# Reading a minibinder's interface with an F5/8 type C domain protein

The target is an F5/8 type C domain-containing protein from Enterobacteriaceae: MFKGLVSAALLLACSATAFATQISGVTASGFDEKNGHKPEFMLDGNAKTRWAVSGKGNWAVFQLADETEIHNIVLHTFKPAERRLKFDLLVSQDNQDWVTLAQGVQTSTVSLHGEKFVVNPVKARWIKLQVHGTDINSWSSLHQVAVNSDEALPETMLN

The binder, a 90-residue miniprotein, starts as: MKESVLEAIRRALEEIRRARSGRATVYLNAYPYGDTIPPLKEEEVDKSALSFARLVELIADYAIILIEFEDGSALLLSVDEDGNPSLERV

The two are predicted to dock like this:
């Protein structure tokens, strides 16, 4: 019966993945070493792992493979139903001179599927999140980060 | 602040008062070992500067503090993401 092959092809066509710019690496000011919540876990595609860090003055820096025009960044925050992550968003061409795209942002979604922060397009190779804890404590924690995602998600305009 | 956190702070003060040294180094946002970037702030102080009120303030701002005495022994006082305290001698 050849009708089963048509159904399989339709499933493959309906399963198209979202596009996102490849992030080649991440470094951070620190992380929760006791529980092993390393910054690399923001990039592993695993919704159950996360980066976590405590206190004021923390950051993560994401390196892109190439200079890329940045349109959005997607954050999958820890326990979004309970807490709002506070952060600043900066970009750079050389990891030395930074341009602030947004400051004092709070996340607004309650969904684990992420929130998309839309920016005026800018070329960069480096993206920094300066994290400031949440509205309930000084811990900052992120399950995943994506750049230039075309996934349909709740959007916040940063321009 | 949860009562369990306040109790952990009281226990930390008892350990600080019992320490032989009169000086301590306070490391903010740090663990006592690992491959991570150095602590965001460190400050050498007299033990008397580490009052109950000061420790409450530090835990509220940083959640994880390490208090190292001159003999190299240390106390790790922390509150996790769910508000649960821990006090360890390291």

The site combines the target's strand residues Ser54, Trp139 and Ser141 with loops bearing Asp32, Glu33, Arg50, Lys56, Lys79 and Ser138. It offers charges, backbone hydrogen-bonding groups and a broad aromatic ring.

All structures and binding changes here are computed predictions, not experimental observations. Each variant makes one or more swaps in the binder and is compared with the baseline, the best design so far.

## Ala63Glu, Val79Ile and Asp80Asn

Can these swaps be expected to benefit binding? No, they are predicted to be highly detrimental.

All three positions meet the target's Trp139: Ala63 rests against it from a loop, while on the third strand Val79 hydrogen-bonds to it through the backbone and Asp80 grazes it. The variant has no reliable pose. Crowding near the tryptophan is plausible, but no single swap can be blamed.

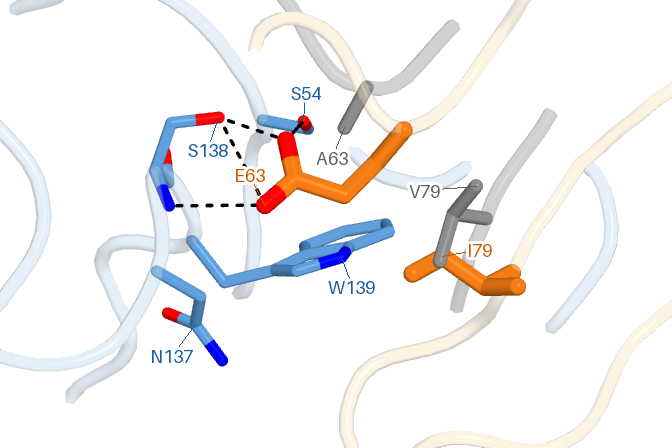
Ala63Glu and Val79Ile near the target's Ser138 and Trp139, with old side chains gray, new ones orange and target residues blue. Each close-up shows one of several predicted models, with close polar atoms joined by dashes; some don't hold up in repeat predictions, and the text doesn't count them.

## Asn29Glu, Ile37Arg and Ser86Val

Is this variant predicted to bind worse? Yes, worse.

The binder's loop residue Asn29 hydrogen-bonds to the target's Ser54, and Ile37 leans on the target's Ser29. Ser86, on the fourth strand, has no lasting contact. Glutamate lacks asparagine's hydrogen-bond donor, which might matter, but the new pose is too uncertain to tell.

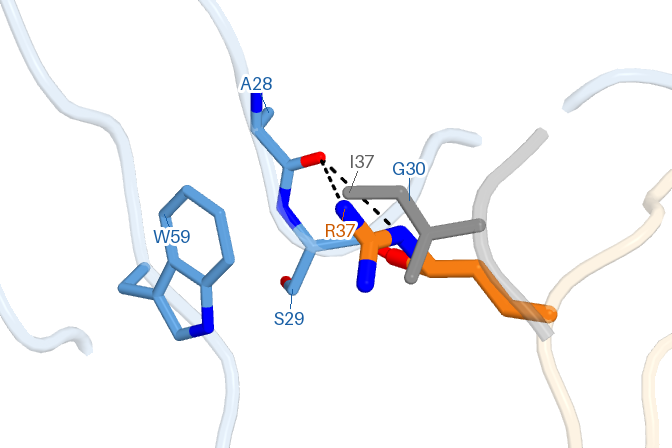
Ile37Arg beside the target's Ser29 and Gly30.

## Gly34Ser

Is this swap predicted to strengthen or weaken binding? Neither; it stays about the same.

The binder's loop glycine only brushes the target's Glu33, whereas serine forms a hydrogen bond to it. A hydroxyl suits an acidic neighbor, yet the added bond brings no clear gain here, and the baseline keeps glycine.

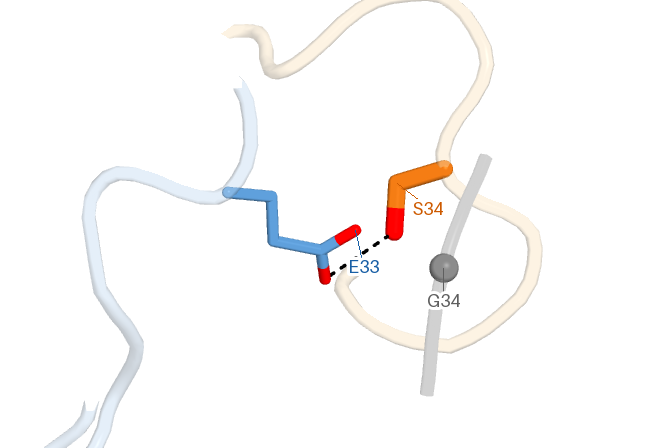
Gly34Ser beside the target's Glu33.

## Tyr31Phe, Thr36Ser and Ile64Gly

Can these swaps be regarded as helpful? No, their predicted effect is inconsequential.

The binder's loop residue 31 leaves the target's Asp32 and Glu33 to lie against Trp139 and make a backbone hydrogen bond to Ser54. Position 36 stays peripheral. On the second strand, glycine gives up Ile64's contacts with the target's Ser54 and Trp139, and the binder's Asn29 and Tyr62 also change their hydrogen bonding. Gains and losses may cancel in this rearranged interface.

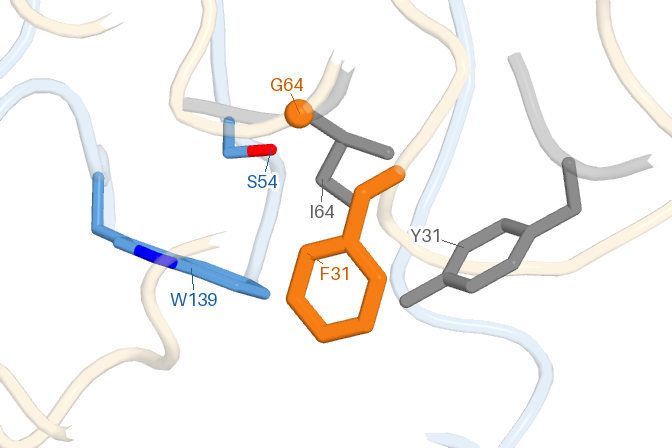
Tyr31Phe and Ile64Gly near the target's Ser54 and Trp139, with the old binder laid onto the new pose.

## Tyr62Pro

Is the proline variant expected to bind worse? Yes, worse.

Tyr62, in the binder's second helix, lies against the target's Lys56 and uses its backbone to hydrogen-bond to Ser54. No dependable pose emerges with proline. Its ring removes the backbone NH and restricts the chain, which probably disturbs this stretch of helix.

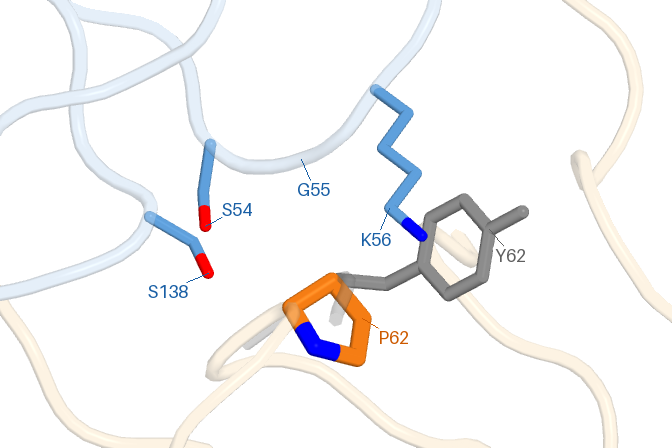
Tyr62Pro near the target's Ser54, Gly55, Lys56 and Ser138.

## Val79Phe

Does the prediction show stronger or weaker binding? Much weaker.

The binder's Val79 engages the target's Trp139 through a backbone hydrogen bond, and the variant cannot be placed with confidence. A bulky ring may displace the strand that presents this bond, although the contacts alone do not establish that.

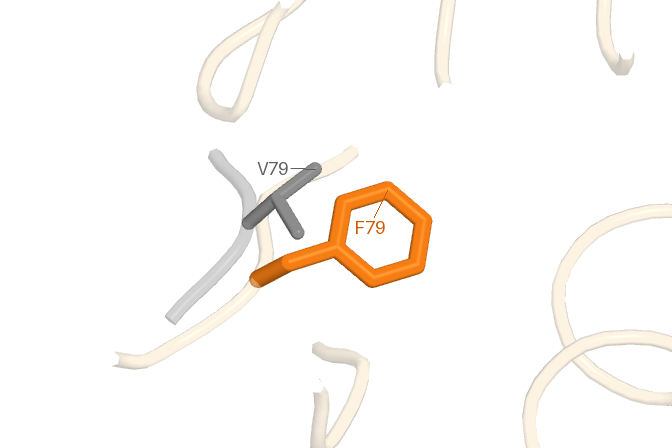
Val79Phe, with no target residue close enough to be drawn.

## Leu40Arg, Ala60Gly and Glu81Lys

Can this trio be expected to aid binding? No, it is computed to be very detrimental.

The binder's Leu40 touches the target's Gly57, and helical Ala60 skims Ser138. Glu81, in a binder loop, does much more: it forms a salt bridge with the target's Arg50, lies against Phe78 and Trp139, and hydrogen-bonds to Ser141 and, through its backbone, to Arg83 and Asn137, despite the like charge of nearby Asp32. The variant's pose is unresolved. Putting lysine opposite Arg50 is the obvious suspect, though that swap is not tested alone.

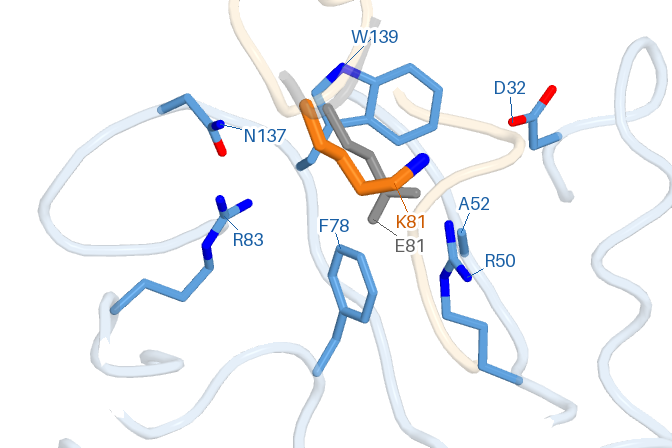
Glu81Lys near the target's Arg50, Phe78 and Trp139, with the variant laid onto the earlier design's pose.

## Tyr31Phe

Is this variant predicted to bind worse? No, about equally.

The binder's tyrosine rests on the target's Asp32 and Glu33; phenylalanine rests on the target's Gly30, Phe31 and Glu33. Either ring can cover this loop, so the hydroxyl appears dispensable.

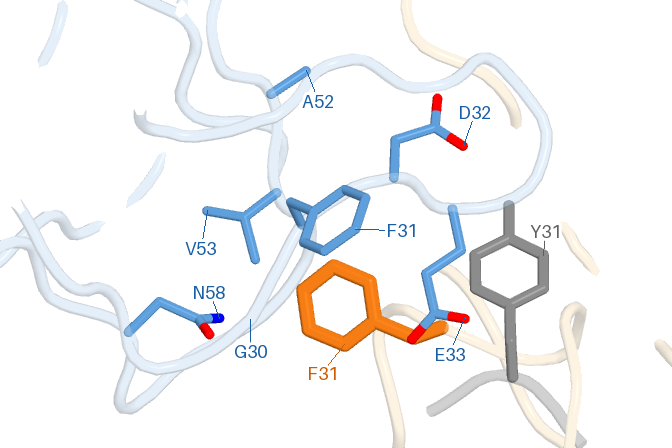
Tyr31Phe beside the target's Gly30, Phe31, Asp32 and Glu33.

## Asp80Leu

Is this swap predicted to strengthen or weaken binding? It is predicted to weaken it greatly.

The binder's Asp80 hardly reaches the target's Trp139, and leucine leaves no trustworthy pose. So faint a contact does not explain the loss. Aspartate may instead help shape the chain leading into the binder's Glu81.

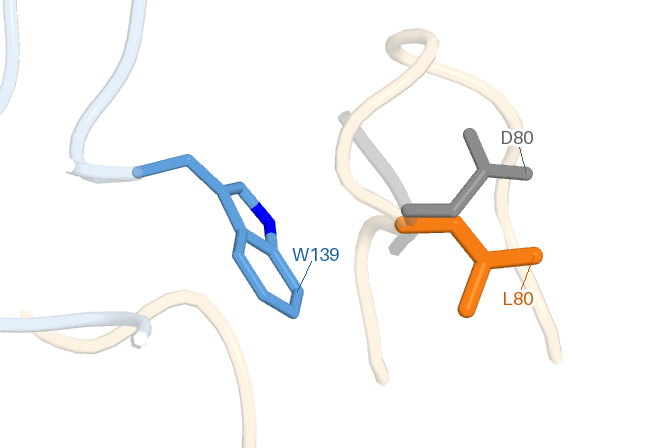
Asp80Leu near the target's Trp139.

## Tyr62Ser

Can serine here be regarded as beneficial? No, it is predicted to be inconsequential.

It loses tyrosine's contact with the target's Lys56 but keeps the backbone hydrogen bond to Ser54 and adds one to Ser138. The binder's Leu40 now meets that lysine. An intact backbone at position 62 seems to matter more than a ring.

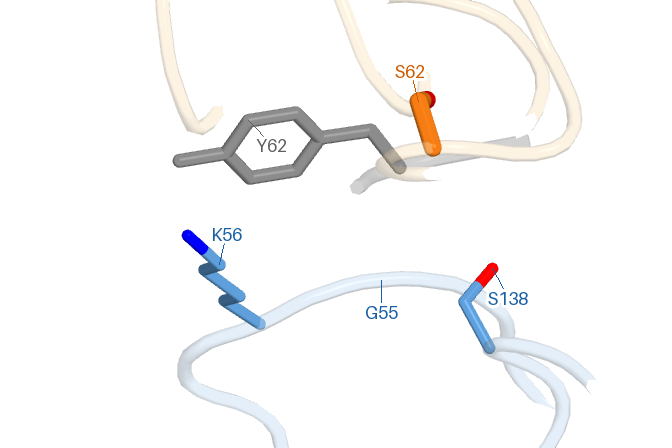
Tyr62Ser near the target's Gly55, Lys56 and Ser138.

## Leu40Trp, Tyr62His and Ser86Glu

Is this combination expected to bind worse? Yes, worse.

It adds bulk where Leu40 meets the target's Gly57, changes the ring against Lys56, and puts a charge on a strand position without steady contacts. With no settled pose, the cause remains open; histidine need not be at fault.

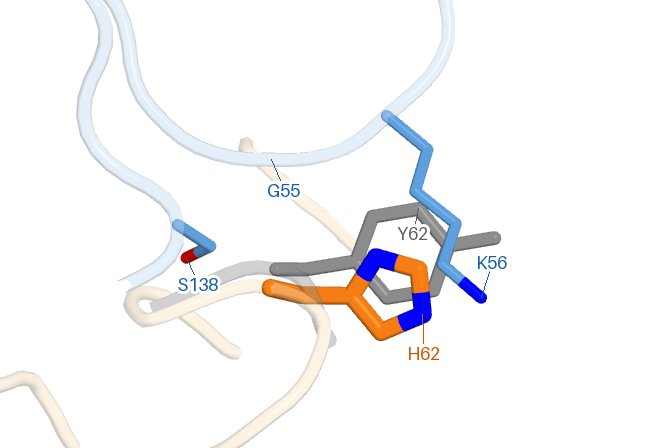
Tyr62His near the target's Gly55, Lys56 and Ser138.

## Ala63Ser

Is this swap predicted to strengthen or weaken binding? It is predicted to strengthen it.

Like alanine, serine fits against the target's Trp139, but it also hydrogen-bonds to Ser138. It probably helps by adding a polar partner with very little extra bulk. This variant becomes the baseline.

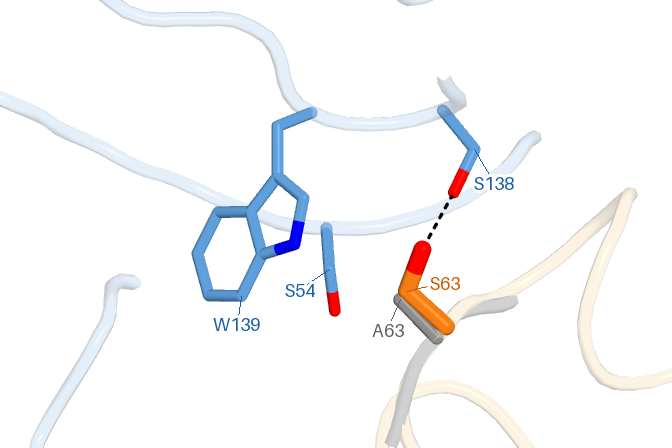
Ala63Ser among the target's Ser54, Ser138 and Trp139.

## Asn29His

Can histidine be expected to improve engagement? No, it is predicted to be detrimental.

In the new baseline, the binder's Asn29 sits against the target's Gly55 and hydrogen-bonds to the backbone of Lys56. The variant's placement is uncertain. A compact amide may reach that backbone better than a ring does, consistent with the earlier loss in the variant containing Asn29Glu.

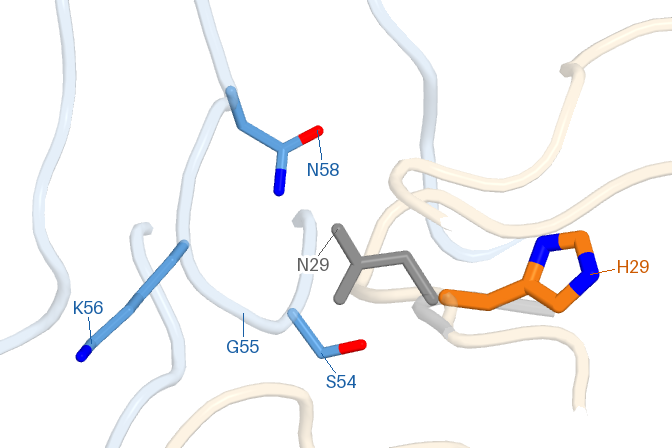
Asn29His near the target's Ser54, Gly55 and Lys56, with the variant laid onto the earlier design's pose.

## Ile59Thr

Is this variant predicted to bind worse? Yes, far worse.

Ile59, in the binder's second helix, only grazes the target's Ser138, and threonine yields no convincing pose. That contact cannot account for the drop. A smaller, polar residue may undermine the binder's own packing.

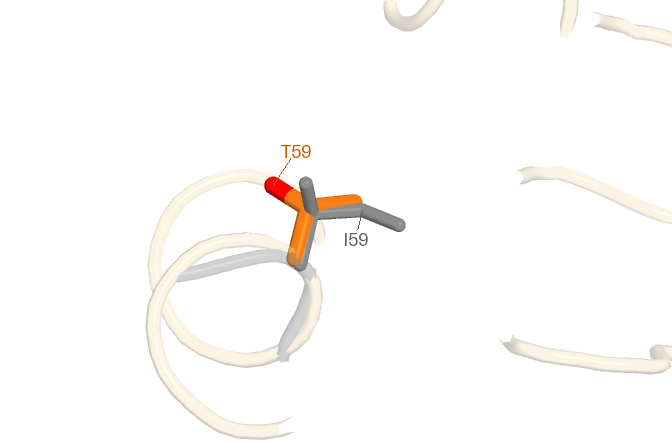
Ile59Thr, with no target residue near enough to be drawn.

## Tyr31Phe, Ile37Ala and Leu40Glu

Are these swaps predicted to strengthen or weaken binding? Neither; it stays about level.

The binder's Tyr31 now lies on the target's Phe31 and Asp32 and hydrogen-bonds to the backbone of Ser54; phenylalanine keeps only glancing contacts. Position 37 remains marginal and position 40 uninvolved. The binder's Ser63 gains a backbone hydrogen bond to the target's Ser138, perhaps offsetting the losses. The baseline stands.

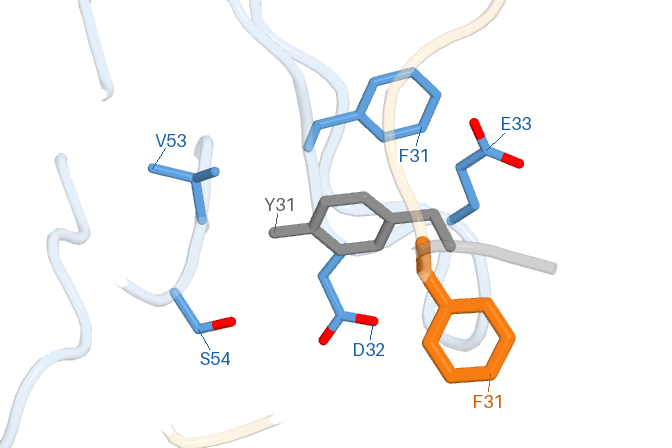
Tyr31Phe near the target's Phe31, Asp32, Glu33 and Ser54.

## Gly34Ser

Can this swap be regarded as beneficial with Ser63 present? Yes, it is predicted to be beneficial.

Serine again turns a passing touch of the target's Glu33 into a hydrogen bond. The binder's Ser63 also gains a backbone hydrogen bond to the target's Ser138, while the binder's Asp61 loses one to Lys56. Since the swap was neutral earlier, its value seems to depend on the surrounding interface. Ser34 joins the baseline.

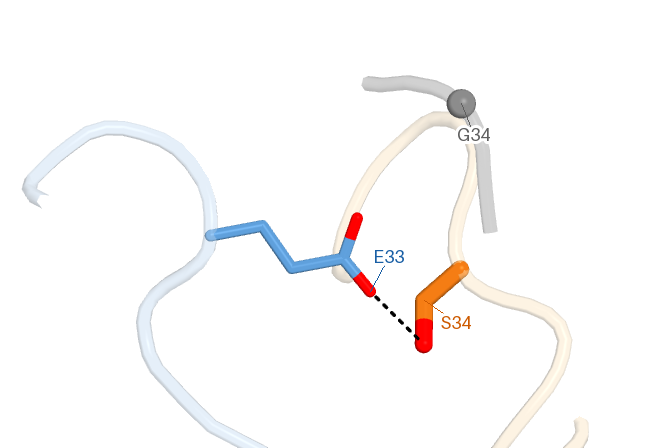
Gly34Ser beside the target's Glu33, with the old binder laid onto the new pose.

## Ile37Asn, Ser63Leu and Ile64Ser

Is this variant expected to bind worse? Yes, much worse.

Ile37 is peripheral, but the binder's Ser63 and Ile64 both touch the target's Trp139, and Ser63 bonds to Ser138. No firm pose remains. Leucine lacks the hydroxyl and may crowd the tryptophan. An earlier variant tolerated glycine at 64, so suspicion falls on position 63, without proof.

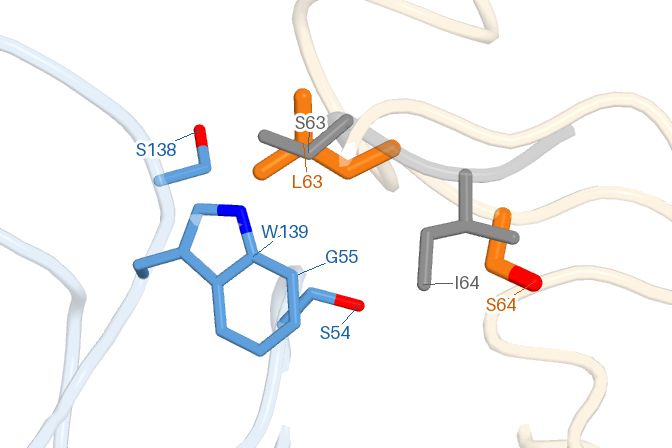
Ser63Leu and Ile64Ser near the target's Ser54, Ser138 and Trp139.

## Thr36Ser, Ile37Arg and Tyr62Trp

Are these swaps predicted to strengthen or weaken binding? They are predicted to strengthen it.

Arginine goes beyond isoleucine's light touch, lying against the target's Gly30 and hydrogen-bonding to Asn58. Tryptophan keeps the backbone bond to the target's Ser54, drops the one to Ser138, and covers Gly55 as well as Lys56. Ser36 just brushes the target's Ser29. Elsewhere, the binder's Pro32 gains contact with the target's Glu33, while the binder's Asn29 and Tyr31 lose contacts.

Longer reach and a broader ring plausibly help, but neither swap is isolated, and Ile37Arg also appeared in a losing combination. All three are carried forward.

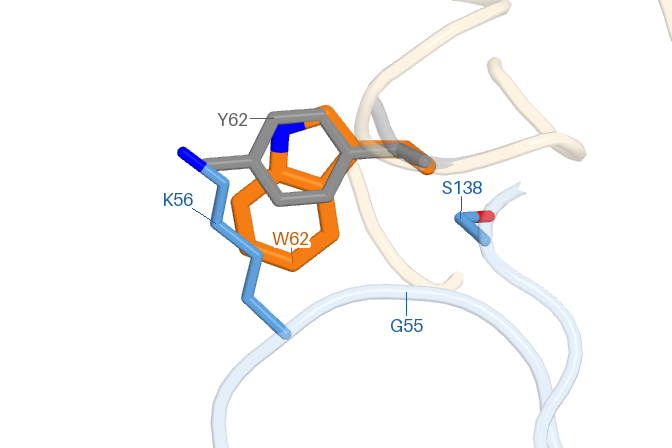
Tyr62Trp beside the target's Gly55, Lys56 and Ser138.

## What the predictions favor

The best design carries Gly34Ser, Thr36Ser, Ile37Arg, Tyr62Trp and Ala63Ser. It has a confidently modelled interface and is predicted to bind far better than the start.

Its sequence is: MKESVLEAIRRALEEIRRARSGRATVYLNAYPYSDSRPPLKEEEVDKSALSFARLVELIADWSIILIEFEDGSALLLSVDEDGNPSLERV

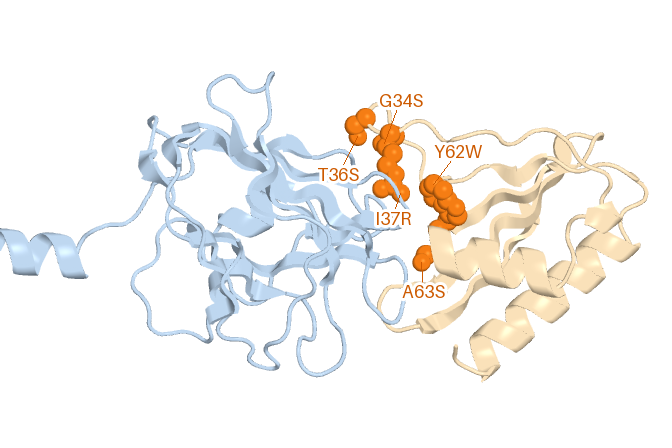
The final complex, with the target pale blue, the binder pale orange and side chains that differ from the start as orange spheres.

The predictions favor a close fit around the target's Trp139: a small hydroxyl-bearing residue at binder position 63 that also reaches Ser138, isoleucine alongside at 64, and valine at 79 presenting its backbone. Acidic binder residues at 61, 81 and 82 pair with the target's Lys56, Arg50 and Lys79, respectively.

Binder position 62 supplies a backbone bond to the target's Ser54 and accepts serine, tyrosine or, in the best combination, tryptophan. In that design, arginine at 37 reaches the target's Asn58, and serine at 34 bonds to Glu33, a swap that helps once Ser63 is present.

The predictions disfavor proline at binder position 62, histidine at 29 and phenylalanine at 79. Less certainly, they argue against large side chains at 63 and a positive charge at 81. They also favor keeping the binder's Ile59 and Asp80, whose faint contacts with the target give no warning of the large predicted cost of replacing them.